# Reading the Interface of an Acylphosphatase Minibinder

The starting design is an 89-residue helical minibinder that rests its first two helices against an acylphosphatase from Pandoraea. Nothing here has been tested at the bench: every structure and every effect on binding is a computed prediction.

Target sequence: MTTTWQIVVHGLVQGVGYRAACVVEARRLGLVGWVRNRRDGTVEAIAQGEAAQLLALCEWMREGPRGAQVSSCDVDKAWVAESPLKGFEQRASI

Starting design: PSNYEGLSPEELMAHVAELVRRVVRRGRRRGRLEAAVRRALRYLRLFFDVLAEDGVPGARMERLIRRAGLPREVEAAAFRIARRAAARQ

Predicted complex (target, then binder):
């Protein structure tokens, strides 16, 4: 029952090591995908795996690493082509 | 389990229930129970929507809830969430 979600966190979330910590946590959960900064100041993750592990990532992302202050966390289903995702990585900012 | 890929609805529910219990317990300790309950219910909605989309029958979803040991603050709403997800099948 794999699915793909887009998770976007708002707040003081850039410049605090968020992406690196998210990669570590997503890999621990066995998820594939990526995380990046966006020019609007948000952090965006595309994560694929089992719903339970995706929810665990969502809850982790609402707290974030020490120094982050997350004001909101939006979760939506994502449209992703099959099988292009391997591992979990940081992706270039946009 | 060391491998989460291909988990049954029962195995997935066990993980979700642990997450929900943790969210509610932390919210209670921080004096933010209402917000924690809302967040836990949002997680349950997302979860049961995935199960329904994958064809898990509503009766099976209700059995998952009965066995999960969910916090009392969310249990009644979890049944309503599962029934709504099943109605969309």
């Amino acid at each position: 029952m794999t699915t793909t979600w887009q998770i976007v966190v708002h707040g003081l979330v850039q410049g605090v090591g968020y992406r690196a910590a998210c990669v570590v946590e997503a890999r621990r959960l066995g998820l594939v995908g990526w995380v990046r900064n966006r020019r609007d100041g948000t952090v965006e993750a595309i994560a694929q795996g089992e719903a339970a592990q995706l929810l665990a990532l969502c809850e982790w992302m609402r707290e974030g690493p020490r120094g982050a202050q997350v004001s909101s966390c939006d979760v939506d289903k994502a449209w992703v082509a099959e099988s292009p995702l391997k591992g979990f990585e940081q992706r270039a900012s946009i | 389990p060391s491998n989460y890929e291909g988990l049954s609805p029962e195995e997935l529910m066990a993980h979700v229930a642990e997450l929900v219990r943790r969210v509610v317990r932390r919210g209670r300790r921080r004096g933010r129970l209402e917000a924690a309950v809302r967040r836990a219910l949002r997680y349950l909605r997302l979860f049961f929507d995935v199960l329904a989309e994958d064809g898990v029958p509503g009766a099976r979803m209700e059995r998952l809830i009965r066995r999960a040991g969910l916090p009392r603050e969310v249990e009644a709403a979890a049944f309503r969430i599962a029934r709504r997800a099943a109605a969309r099948q």

On the binder's first helix, Leu12, Val16, Leu19 and Val23 follow a target helix from Ala52 past Leu55 to Glu59. On its second, Tyr43, Leu46, Phe47 and Val50 cover target Ala51, Leu55 and the strand residues Trp5 and Val75. Salt bridges join binder Arg30, Arg39 and Glu53 to target Glu63, Glu59 and Lys77, respectively.

Every change is made in the binder, and each variant is built from and compared with the current lead, initially the starting design.

## Variant 1

What is the predicted binding consequence of combining Tyr4Glu, Leu19Trp and Arg22Leu?

Decline, and a large one. In the current lead, the binder's loop residue Tyr4 lies against target Gln53, Leu19 meets target Leu55 and Glu59, and Arg22 has no stable partner. The variant cannot be placed reliably on the target. Tryptophan may crowd the interface, but the three effects cannot be separated.

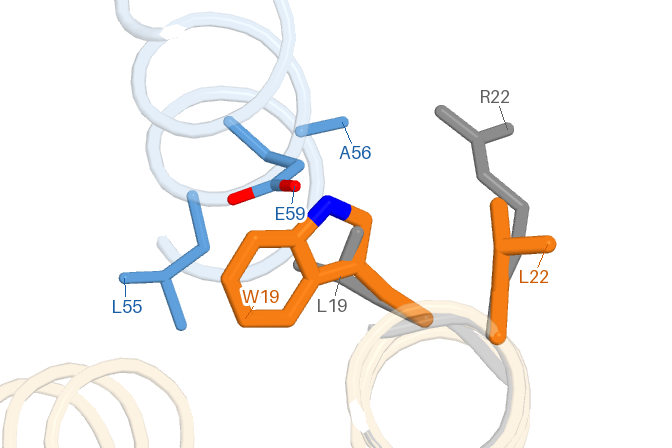
Leu19Trp and Arg22Leu overlaid on the earlier pose near target Leu55, Ala56 and Glu59, with old side chains gray, new ones orange and target residues blue. Here and below, any dashes link polar atoms that lie close in one sampled model; only those that persist from model to model count as bonds in the text.

## Variant 2

Is the Leu12Val variant predicted to be the better binder?

No, it is predicted to be worse. Leucine on the first helix touches target Met1, Glu50 and Ala52, whereas valine misses Glu50. Binder Val50 also leaves target Ala51, although binder Arg42 gains a hydrogen bond to the backbone of target Val75. Valine branches right beside the backbone, which may suit this helical position poorly.

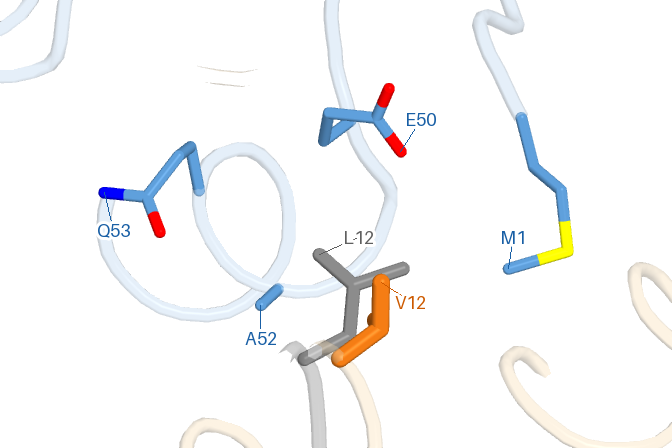
Leu12Val beside target Met1, Glu50, Ala52 and Gln53.

## Variant 3

What does Val23Thr do to the binder's predicted affinity?

It lowers it sharply. Valine on the first helix rests against target Glu59, and with threonine no dependable binding arrangement emerges. The two are similar in size, so swapping a methyl group for a hydroxyl probably costs useful nonpolar packing.

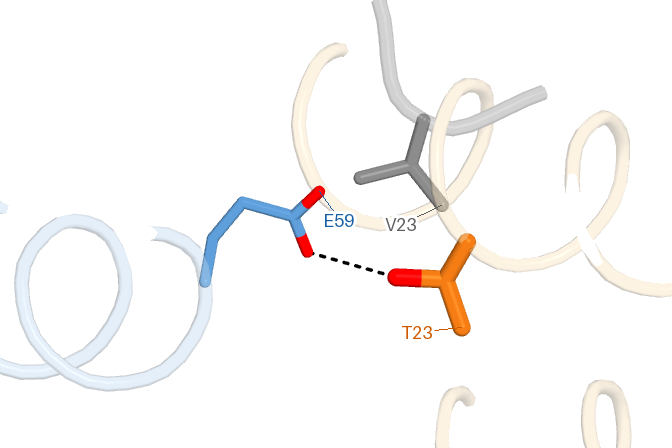
Val23Thr beside target Glu59.

## Variant 4

Which word sums up the modelled effect of Leu12Phe on binding?

Decline, by a wide margin. Leucine fits against target Met1, Glu50 and Ala52, but phenylalanine leaves the binder's position uncertain. A rigid ring may be too bulky for this spot at the start of the target helix.

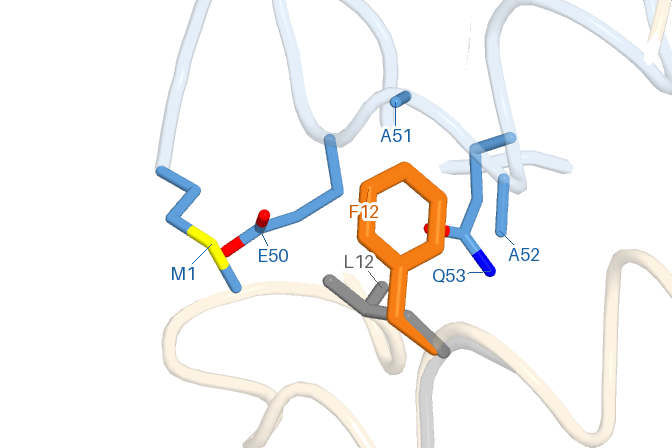
Leu12Phe overlaid on the earlier pose, with target Met1, Glu50, Ala51, Ala52 and Gln53.

## Variant 5

Is the variant with Tyr4Ala, Leu19Ala and Glu53Gln expected to bind better?

No, it is expected to bind far worse. The alanines remove side chains that meet target Gln53, Leu55 and Glu59, while glutamine removes the charge that pairs with target Lys77. No trustworthy complex results, and any of these losses could contribute.

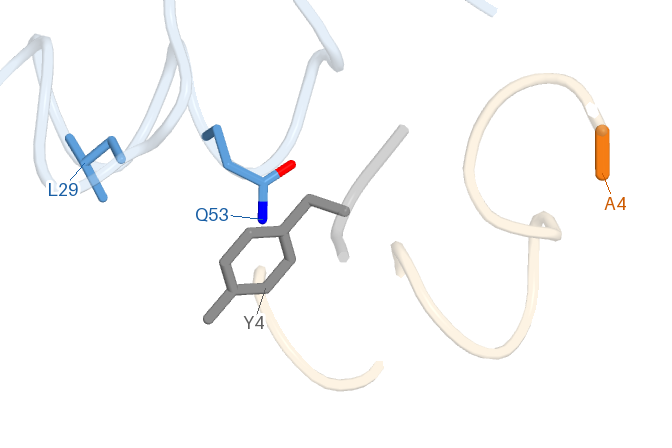
Tyr4Ala overlaid on the earlier pose, near target Leu29 and Gln53.

## Variant 6

How does Leu19Val affect computed affinity?

It lowers it greatly. Leucine spans target Leu55 and Glu59, and the valine variant finds no convincing placement. This lone change shows that being nonpolar is not enough here. Since tryptophan and alanine also appear in much poorer variants, leucine's particular length and shape probably matter.

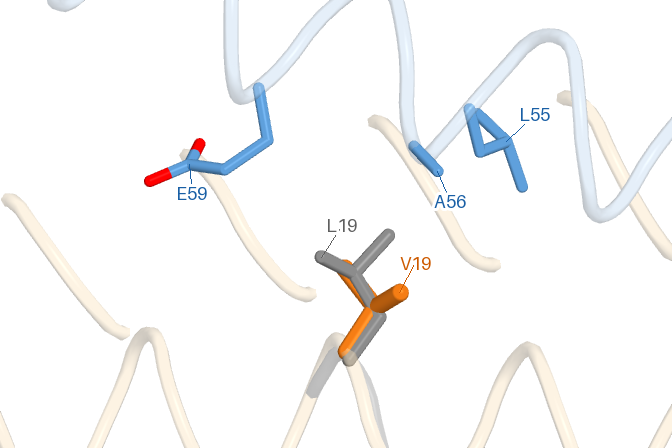
Leu19Val overlaid on the earlier pose, facing target Leu55, Ala56 and Glu59.

## Variant 7

What is Leu12Met predicted to bring to binding?

Improvement, and a large one, so this variant becomes the current lead. Methionine keeps leucine's contact with target Ala52 but gives up Met1 and Glu50, and binder Pro9 also leaves target Met1. Those losses do not explain the gain. An unbranched, flexible side chain may simply settle more easily into the available space.

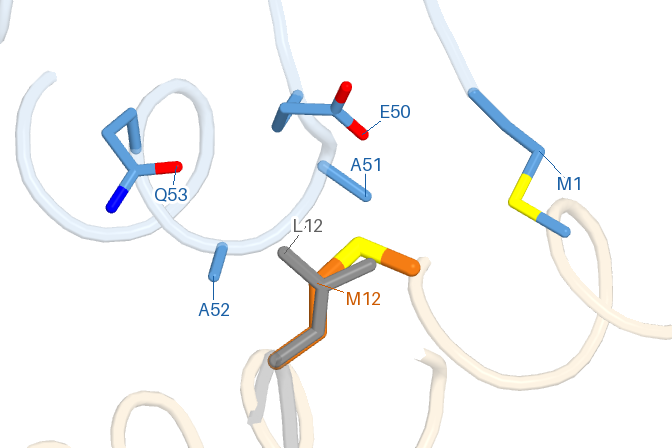
Leu12Met among target Met1, Glu50, Ala51, Ala52 and Gln53.

## Variant 8

Do Ser2Pro, Arg32Glu and Arg88Ala together make a better predicted binder?

Yes, and all three are carried forward in the current lead. These positions, in the binder's opening loop, second helix and fourth helix, make no lasting target contact before or after. Elsewhere, binder Tyr4 now touches target Gly30, and binder Tyr43 reaches target Cys58. A stiffer loop or less positive charge on the arginine-rich binder might help indirectly, but no single change can take the credit.

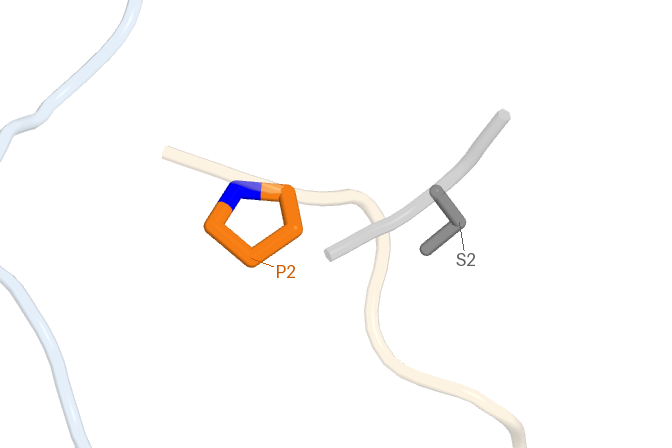
Ser2Pro, with the old binder overlaid on the new pose and no target residue near enough to draw.

## Variant 9

What does Val16Phe do to modelled affinity?

It lowers it substantially. Valine on the first helix sits against target Ala52 and Leu55, and phenylalanine adds Ala51, but the binder shifts. Its Leu19 trades target Glu59 for Ala52, and its Tyr43 reaches target Trp5 and Val75. Binder Met12 loses target Ala52, and binder Tyr4 loses target Gly30. The ring appears to gain contact by displacing its neighbours.

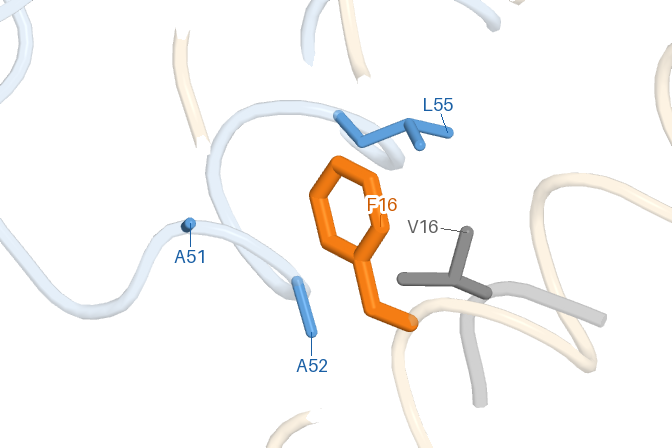
Val16Phe against target Ala51, Ala52 and Leu55.

## Variant 10

What verdict describes the predicted effect of Glu5Gln, Leu46Tyr and Leu51Ile on binding?

Decline, and a steep one. Binder position 5 only grazes the target either way, and position 51 has no stable contact as leucine or isoleucine. Tyrosine at 46, on the second helix, keeps target Trp5 and Leu55 but exchanges Val75 for Ala51.

The binder moves, picking up contacts with target Arg28, Ala56 and Glu63. Its Met12 and Val16 lose target Ala52 and Leu55, respectively, and its Arg42 loses a hydrogen bond to the backbone of target Cys73. Tyrosine's bulk is a plausible cause, though it is not tested alone.

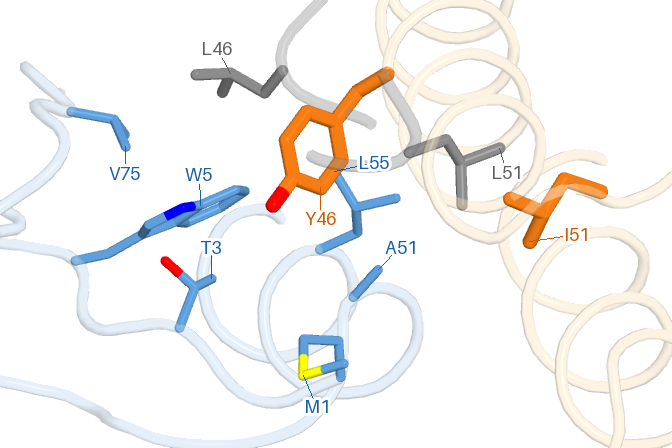
Leu46Tyr and Leu51Ile with target Met1, Thr3, Trp5, Ala51, Leu55 and Val75.

## Variant 11

Is the Pro9Met variant predicted to bind more tightly?

No, it is predicted to be worse. Proline has no persistent target contact in the current lead, and methionine only brushes target Met1. The contacts say little about the decline. Proline may help define the start of the binder's first helix.

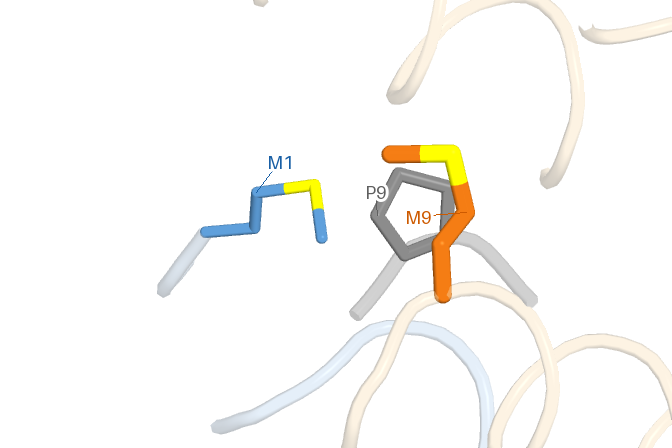
Pro9Met near target Met1.

## Variant 12

What does Arg22Tyr do to expected affinity?

Nothing meaningful: predicted affinity holds steady, and the current lead keeps arginine. That side chain on the first helix has no regular partner, and tyrosine just skims target Glu59. The position seems peripheral enough to accept a ring without benefiting from it.

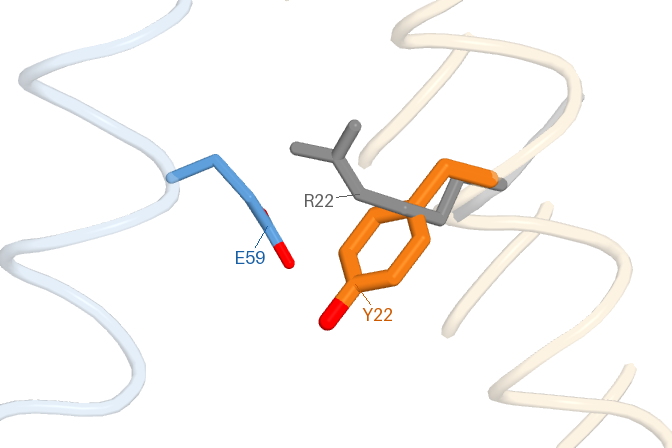
Arg22Tyr near target Glu59.

## Variant 13

What binding consequence is computed for Glu53Asp?

None, so glutamate stays. Both acids form a salt bridge from the binder's second helix to target Lys77, which suggests that this pairing tolerates a shorter side chain. Binder Leu7 and Met12 gain contact with target Glu50, to no clear advantage.

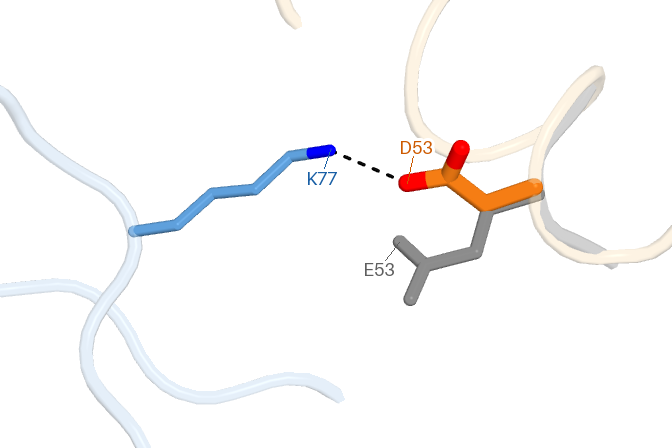
Glu53Asp beside target Lys77.

## Variant 14

Is Leu46Trp predicted to give the better binder?

No, a far worse one. Leucine nestles against target Trp5, Leu55 and Val75, where the target's helix meets its strands. With tryptophan, the binder has no well-defined placement. Together with the variant containing tyrosine here, this suggests that the patch has little room for a large ring.

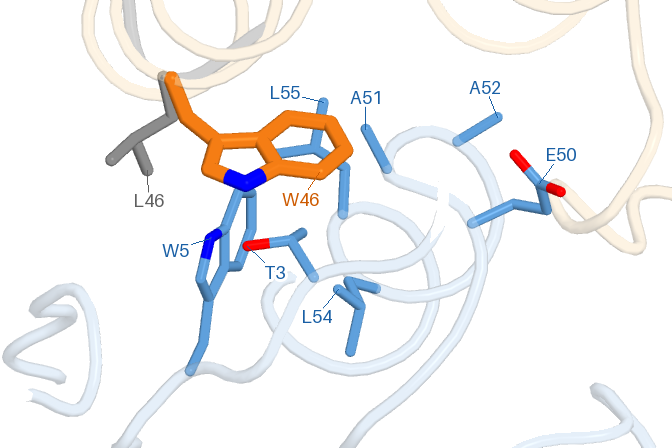
Leu46Trp overlaid on the earlier pose, with nearby target residues including Trp5, Ala51 and Leu55.

## Variant 15

What does Met12Gln do to predicted affinity?

It raises it, and the variant becomes the current lead. Glutamine keeps methionine's contact with target Ala52 and adds hydrogen bonds to target Glu50 and the backbone of Ala51 and Ala52. Binder Phe47 also reaches target Leu55. The first turn of a helix exposes backbone NH groups, so a slender side chain ending in an amide is a plausible match, though these bonds need not be the source of the gain.

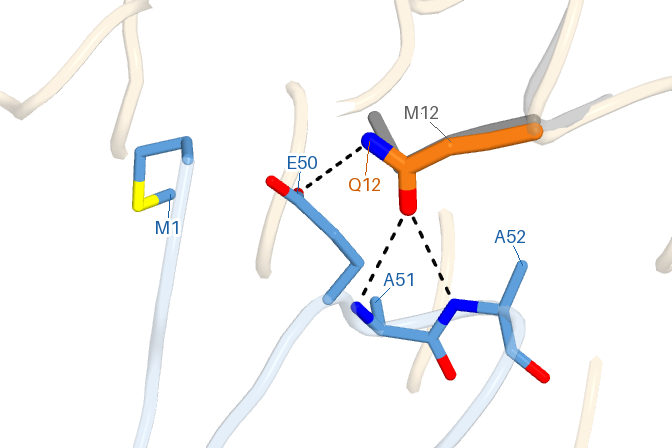
Met12Gln with target Met1, Glu50, Ala51 and Ala52.

## Variant 16

Which word captures the modelled binding effect of Gln12Tyr, Val16Tyr and Tyr43Arg?

Decline, and a severe one. The changes replace the amide bonded to target residues 50 to 52, the valine against target Ala52 and Leu55, and a tyrosine that covers target Leu55, Cys58 and Glu59 while hydrogen bonding to Glu59. The resulting complex is too uncertain to read. Crowding would fit the phenylalanine results at binder positions 12 and 16, but no one change can be blamed.

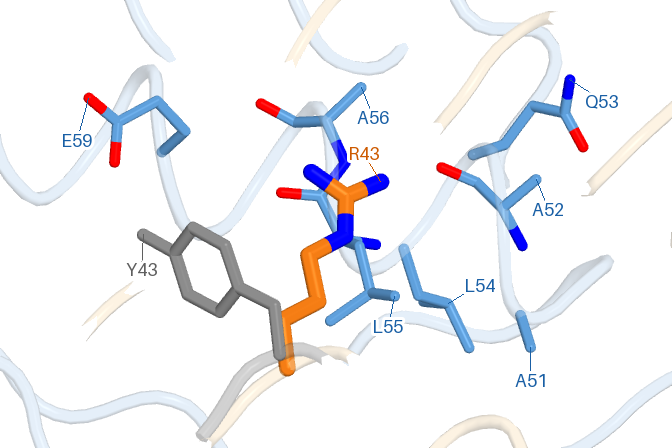
Tyr43Arg overlaid on the earlier pose, along the target helix that includes Ala52, Leu55 and Glu59.

## Variant 17

Is the variant with Leu19Ala, Tyr43Arg and Asp54Asn expected to be the better binder?

No, it is expected to be much worse. In the current lead, binder Leu19 and Tyr43 both cover target Leu55 and Glu59, while binder Asp54 touches target Met1. The variant has no reliable docking position. Arginine could in principle pair with Glu59, but losing both leucine and tyrosine probably strips away too much packing. The individual contributions remain unknown.

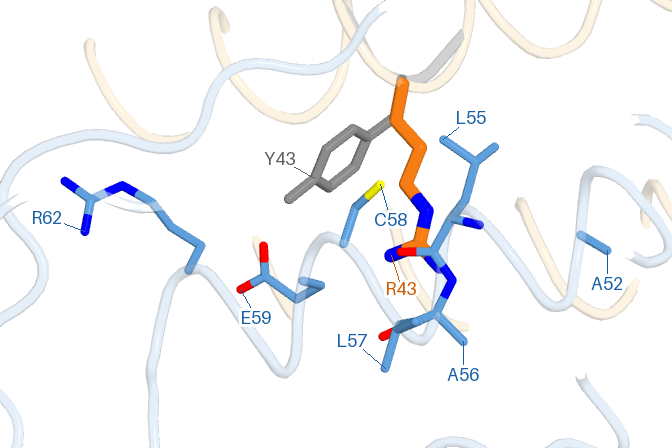
Tyr43Arg overlaid on the earlier pose, near target Leu55, Cys58, Glu59 and Arg62.

## Variant 18

What does Gln12Ala do to computed affinity?

Nothing appreciable, and the current lead keeps glutamine. Alanine loses the hydrogen bonds to target Glu50, Ala51 and Ala52 and makes only faint contact with Ala52. Meanwhile, binder Leu7 meets target Glu50, and binder Tyr43 hydrogen bonds to the backbone of target Glu59.

These gains may compensate, but glutamine's bonds are evidently dispensable in the predictions. Across all the variants at binder position 12, avoiding a branched or aromatic side chain seems to matter more than adding contacts.

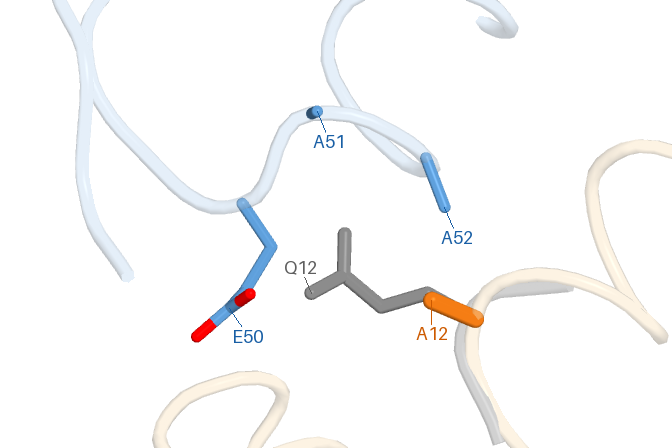
Gln12Ala beside target Glu50, Ala51 and Ala52.

## The final design

The best design overall is variant 15, which carries Ser2Pro, Leu12Gln, Arg32Glu and Arg88Ala. It is predicted to bind far better than the starting design, with a confidently modelled interface.

Final sequence: PPNYEGLSPEEQMAHVAELVRRVVRRGRRRGELEAAVRRALRYLRLFFDVLAEDGVPGARMERLIRRAGLPREVEAAAFRIARRAAAAQ

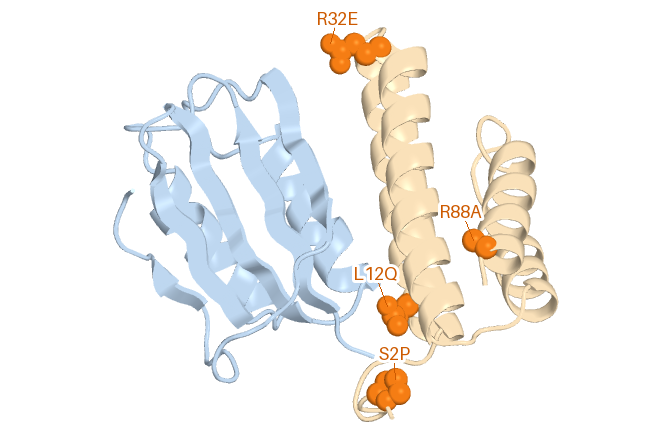
The final complex, with the target pale blue, the binder pale orange and the side chains that differ from the start as orange spheres.

## What this target wants from a binder

The predictions favor closely fitted nonpolar side chains around target Leu55. Binder Val16, Leu19 and Val23 track the target helix, while Leu46 meets target Trp5, Leu55 and Val75. Binder Tyr43, Phe47 and Val50 complete this surface, although none is varied alone. At binder position 12, facing target Ala52, the predictions favor glutamine or alanine, with methionine also well ahead of leucine.

Charged partners line the edge. In the final model, binder Arg26, Arg30 and Arg39 pair with the acidic patch formed by target Glu59 and Glu63, and either acid at binder position 53 pairs with target Lys77.

The predictions argue against large rings at binder positions 12, 16 and 46, valine at 12 or 19, threonine at 23, and methionine in place of Pro9. On this target, they favor side chains that fit the existing arrangement over those that merely touch more of the surface.